# Antibody mutations against a bacterial DUF5678 domain-containing protein

The starting antibody Fv covers a mixed surface on a bacterial DUF5678 domain-containing protein, where an exposed β-strand edge lies between helices bearing charged and hydrophobic side chains. All structures and binding effects here are computed, not measured, and may be mistaken.

Target sequence: MQTMSMSSDFDLTAFAEKAERIYAERYKADFEKLYHGKIVAIEPESGECFLGDSKMAAAISAKKRFPGGVFHFIRVGHQAMYKRR

Starting Fv: VH: EVQLVESGGGLVQPGGSLRLSCVASGLTISSKSMSWVRQAPGKGLEWVSAIRSTGGSTYYSDSVKGRFTISRDSSMNTLYLQMDSLRVEDTAVYFCARAISVYLDGDGGLQELLLYWGQGTLVTVSS VL: QSVVTQPPSVSAAPGQKVTISCSGGSFGSPYYVVSWYQQLPGTAPKLLIYDNDKRPSGIPDRFSGSKSGTSATLDITGLQTGDEADYYCGTWDNKLSTFVFGGGTKLTVL

H: and L: mark the heavy and light chains, target residues have no prefix, and numbering is sequential along each chain. Initially, CDR-H3 runs along the strand at C49 and L51, CDR-H1 and CDR-H2 lie near E25, R26 and E48, and framework residue L:Y50 meets L34 and Y35. Each design is built on, and compared with, the best so far, called the incumbent.

## 1. H:S31D+H:Y116F

This pair scores below the starting Fv. In CDR-H1, H:S31 hydrogen-bonds to the E25 backbone, whereas aspartate only rests against R26. In CDR-H3, phenylalanine lacks the hydroxyl of H:Y116 and loses its bond to K33. Either loss could explain the decline.

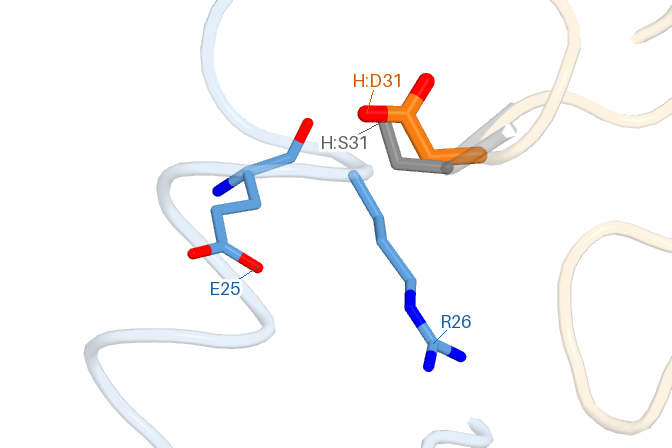
H:S31D near E25 and R26, with the old side chain in gray, the new one in orange and target residues in blue. Dashes in these pictures mark polar contacts in a single prediction; the text goes by what most predictions agree on, which may be fewer bonds.

## 2. H:S53G+H:Y103R

These mutations are expected to hurt binding. H:Y103 pairs its backbone with C49 and L51, lies against F50 and hydrogen-bonds to R65. Arginine gains a salt bridge to E48 but loses the pairing and brings positive charge near R65. Glycine at H:53, in CDR-H2, also gives up bonds to R26 and Y27, so the cost cannot be assigned to one site.

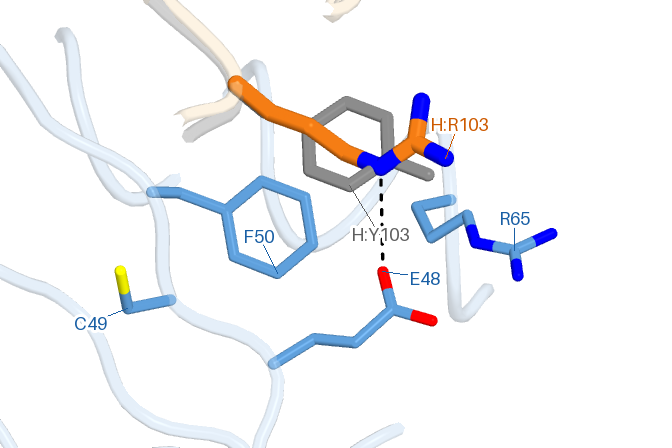
H:Y103R with E48, C49, F50 and R65.

## 3. H:L115E

The design scores below the incumbent. The CDR-H3 leucine sits against D30 and L34. Glutamate bridges to K33 but places a carboxylate beside D30, while CDR-H1 loses its bonds to E25. Repulsion and lost hydrophobic contact probably outweigh the new salt bridges, including one from H:K32 to D30.

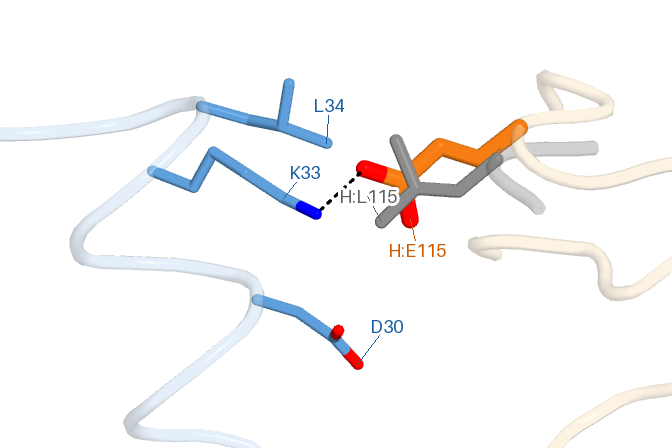
H:L115E with D30, K33 and L34.

## 4. H:Y103E+H:D105N+H:L115K+L:Y50H

Together, these score far below the incumbent. They alter both residues that pair with the strand, H:Y103 and H:D105, and two that cover L34. The antibody cannot be placed reliably, so the new contacts are unknown.

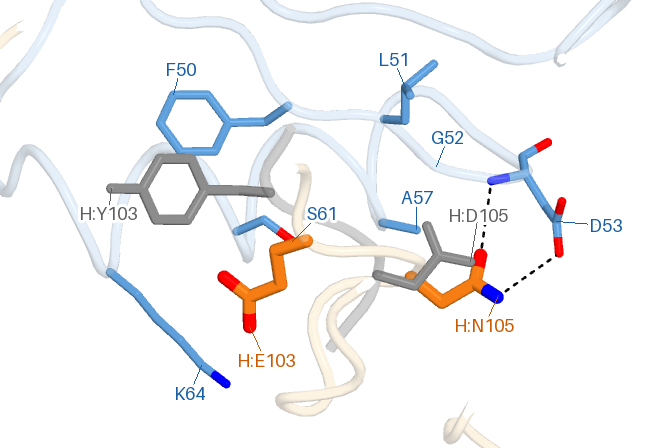
H:Y103E and H:D105N near F50, L51, G52, D53, S61 and K64.

## 5. H:K32D+H:Y103F+H:G108S+H:L115M

This set is expected to hurt binding severely, and its docking is uncertain. It reverses a charge beside E25, removes the hydroxyl that can bond to R65, adds a side chain near S61 and replaces the leucine over L34. No single cause can be identified.

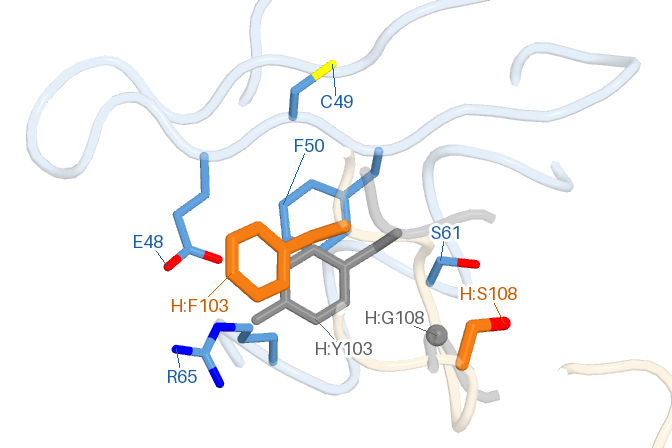
H:Y103F and H:G108S laid onto the earlier design's pose, with E48, C49, F50, S61 and R65.

## 6. H:G55R+H:V102Y

The pair scores above the starting Fv and becomes the incumbent. H:V102 contacts F31, C49 and L51. Tyrosine keeps all three, reaches Y35 and hydrogen-bonds to it, as suits a hydrophobic patch with a polar rim. H:55 only grazes S46 before and after, making the tyrosine the likelier contributor, although it is not tested alone.

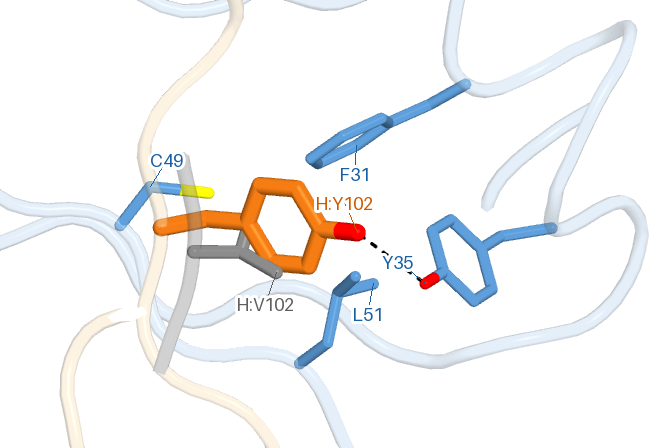
H:V102Y with F31, Y35, C49 and L51.

## 7. H:S53R+H:L104Y+L:Y50Q+L:D51Y

The combination falls far below the incumbent. It puts arginine beside R26 and changes three residues around Y35, including H:L104, which now lies against Y35 and L51. Repulsion or crowding is plausible, but the model settles on no dependable arrangement.

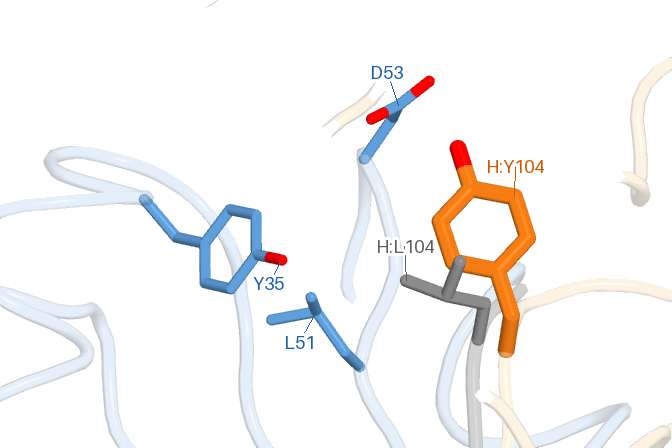
H:L104Y with Y35, L51 and D53.

## 8. H:I100L+H:G108V

This design scores about level with the incumbent and is not adopted. Leucine at H:100 keeps F31 and trades Y27 for D30, while valine at H:108 finds no lasting contact. The patch around F31 seems to accept either aliphatic isomer.

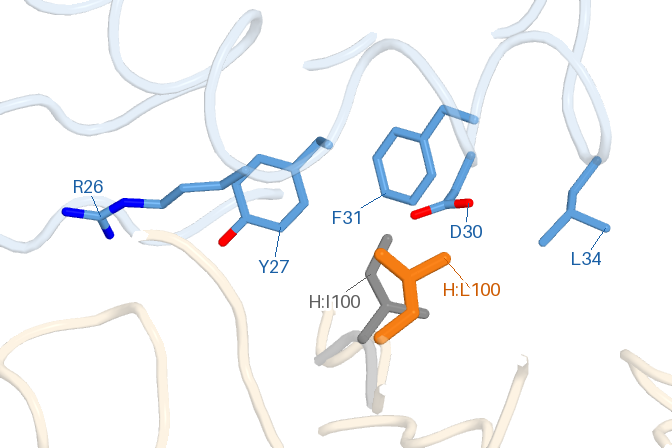
H:I100L with R26, Y27, D30, F31 and L34.

## 9. H:L104V

This mutation is expected to help and is carried forward. Valine makes only light contact with Y35 and L51, where leucine fits closely. In CDR-L2, however, L:D51 gains a hydrogen bond to Y35 and L:K54 settles against it. The shorter side chain may leave room for the light chain to approach.

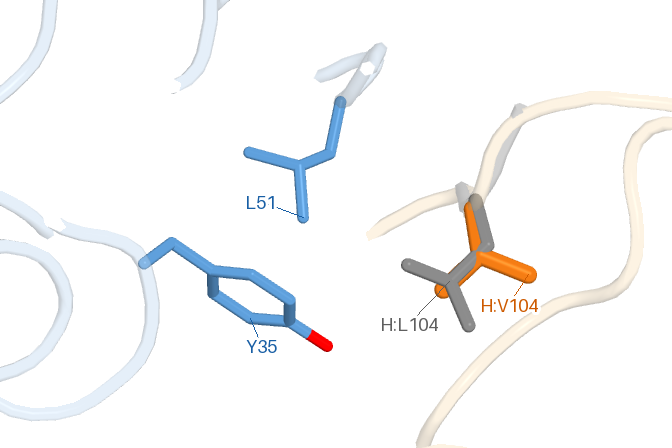
H:L104V with Y35 and L51.

## 10. H:K32Y+H:T54A+H:D105G+H:G108L

The four mutations together score above the incumbent and are all kept. Glycine at H:105 removes a negative charge near D53 and exchanges backbone pairing with L51 for a backbone bond to S61. Leucine at H:108 lies against K64 and R65, whose long aliphatic stems can accommodate a nonpolar neighbor.

H:Y32 and H:A54 make only marginal contact, and bonds to the E25 and R26 backbones disappear. The gain therefore probably arises in CDR-H3, though no mutation is isolated.

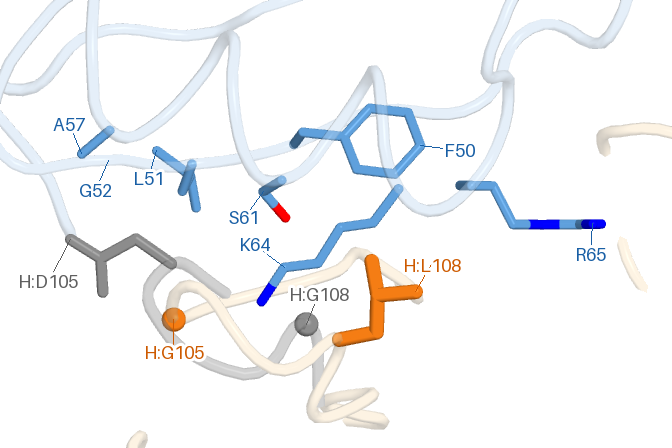
H:D105G and H:G108L near L51, G52, S61, K64 and R65.

## 11. H:V104Q+L:Y50V

Binding is expected to suffer with this pair. Glutamine at H:104, like valine, only brushes the target. Valine at L:50 still meets L34 and Y35 but cannot supply tyrosine's hydrogen bond to the L34 backbone. The bond from L:D51 to Y35 also goes, and new light-chain contacts with K33 and L34 apparently do not compensate.

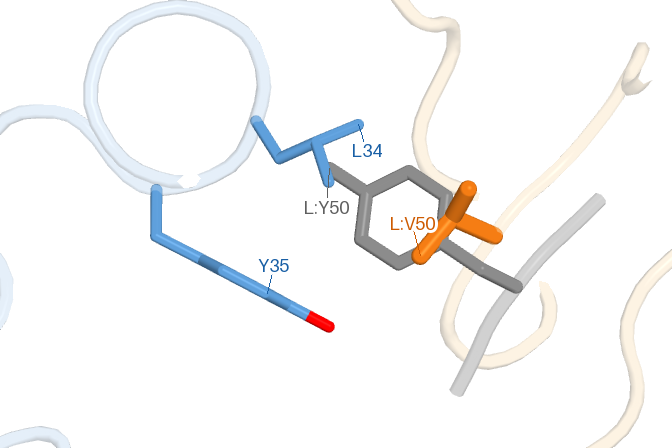
L:Y50V with L34 and Y35.

## 12. H:G105Y

Tyrosine here scores below glycine. The backbone bond to S61 is lost, and the ring finds little to touch. Farther along the loop, K64 loses its backbone bond from H:G106, its salt bridge with H:D107 and its contact with H:L108. The bulky residue probably disturbs a turn that glycine permits.

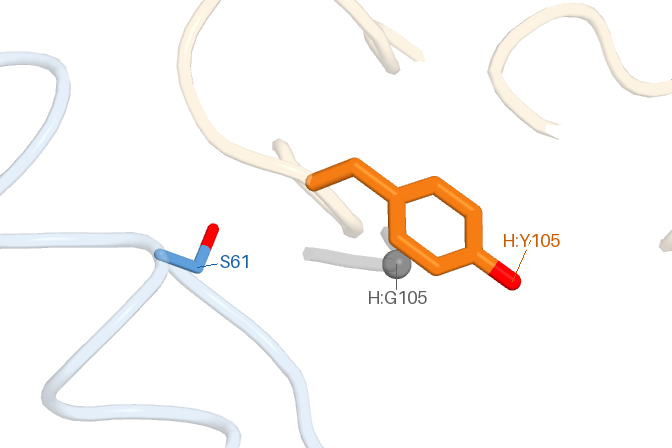
H:G105Y beside S61.

## 13. H:A54S+H:G105N+H:L115D+H:Y116V

A large loss in binding is expected from this set. It replaces the glycine bonded to S61, introduces an acid beside D30 and alters two lightly engaged positions. The first two changes echo designs 12 and 3, but the predicted complex is too uncertain to confirm either explanation.

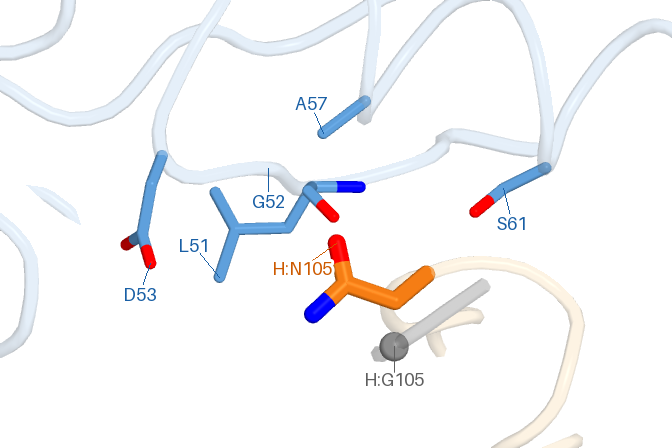
H:G105N with L51, G52, D53, A57 and S61.

## 14. H:R98I+H:G105L+H:G106S+L:Y50D

This variant scores far below the incumbent and has no trustworthy binding geometry. It removes the arginine that bridges to D30, both glycines bonded to S61 and K64, and the tyrosine over L34 and Y35. Their separate costs are unresolved.

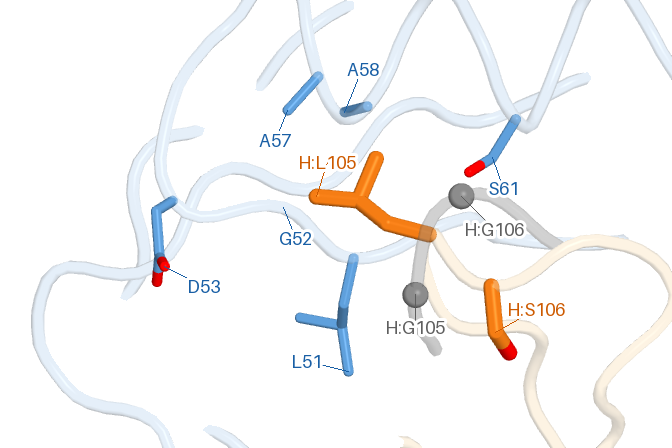
H:G105L and H:G106S near L51, G52, D53, A57, A58 and S61.

## 15. H:A54W

The mutation is expected to make little difference and is not kept. Alanine scarcely reaches R26 and S46, whereas tryptophan contacts I22, R26, E45 and S46 and hydrogen-bonds to the backbones of the last two. The contacts do not explain why this larger footprint brings no gain.

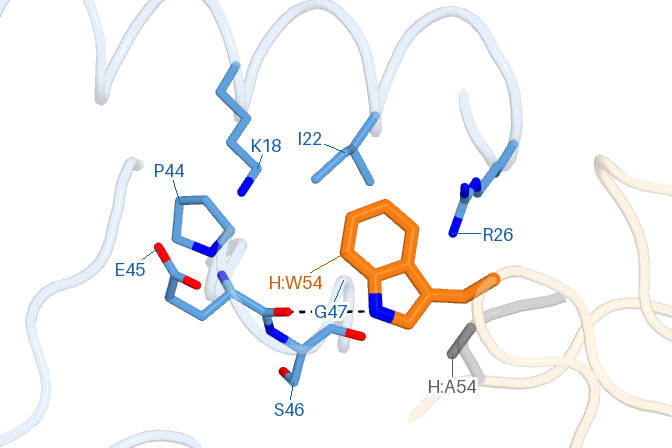
H:A54W with I22, R26, E45, S46 and neighboring target residues.

## The resulting complex

Design 10 is the best overall. It scores far above the start, with a confidently predicted interface, and carries H:K32Y+H:T54A+H:G55R+H:V102Y+H:L104V+H:D105G+H:G108L.

Final Fv: VH: EVQLVESGGGLVQPGGSLRLSCVASGLTISSYSMSWVRQAPGKGLEWVSAIRSARGSTYYSDSVKGRFTISRDSSMNTLYLQMDSLRVEDTAVYFCARAISYYVGGDLGLQELLLYWGQGTLVTVSS VL: QSVVTQPPSVSAAPGQKVTISCSGGSFGSPYYVVSWYQQLPGTAPKLLIYDNDKRPSGIPDRFSGSKSGTSATLDITGLQTGDEADYYCGTWDNKLSTFVFGGGTKLTVL

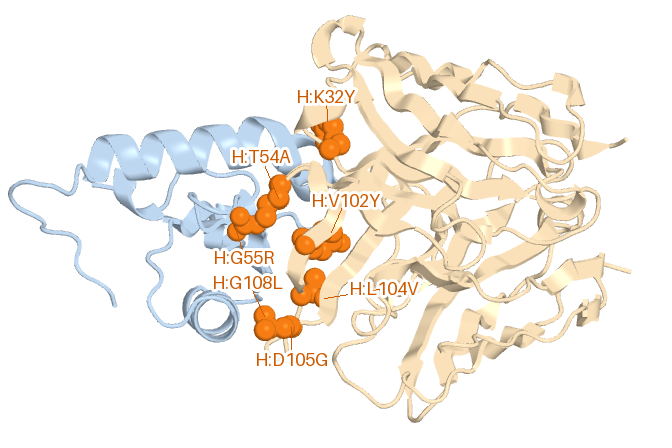
The whole final complex, with the target in pale blue, the binder in pale orange and side chains that differ from the start as orange spheres.

## What this target wants from a binder

The predictions favor an interface carried by CDR-H3 with light-chain support. The patch formed by F31, Y35 and L51 suits an aliphatic residue at H:100, a hydrogen-bonding tyrosine at H:102 and compact valine at H:104. Tyrosine at H:103 covers F50 and pairs its backbone with the strand. L:Y50, L:D51 and L:K54 add aromatic and polar contacts around L34 and Y35.

Toward S61, K64 and R65, the favored loop has glycines at H:105 and H:106, an acid at H:107 and leucine at H:108. D30 is met by a positive charge at H:98 and leucine at H:115. Several of these residues are supported only by their modelled contacts or by combined mutations.

The predictions argue against an acid at H:115 and a bulky ring at H:105. Every design that replaces H:Y103 or L:Y50 also scores lower, although always alongside other mutations. Extra contact at the periphery, as at H:54, need not improve predicted binding.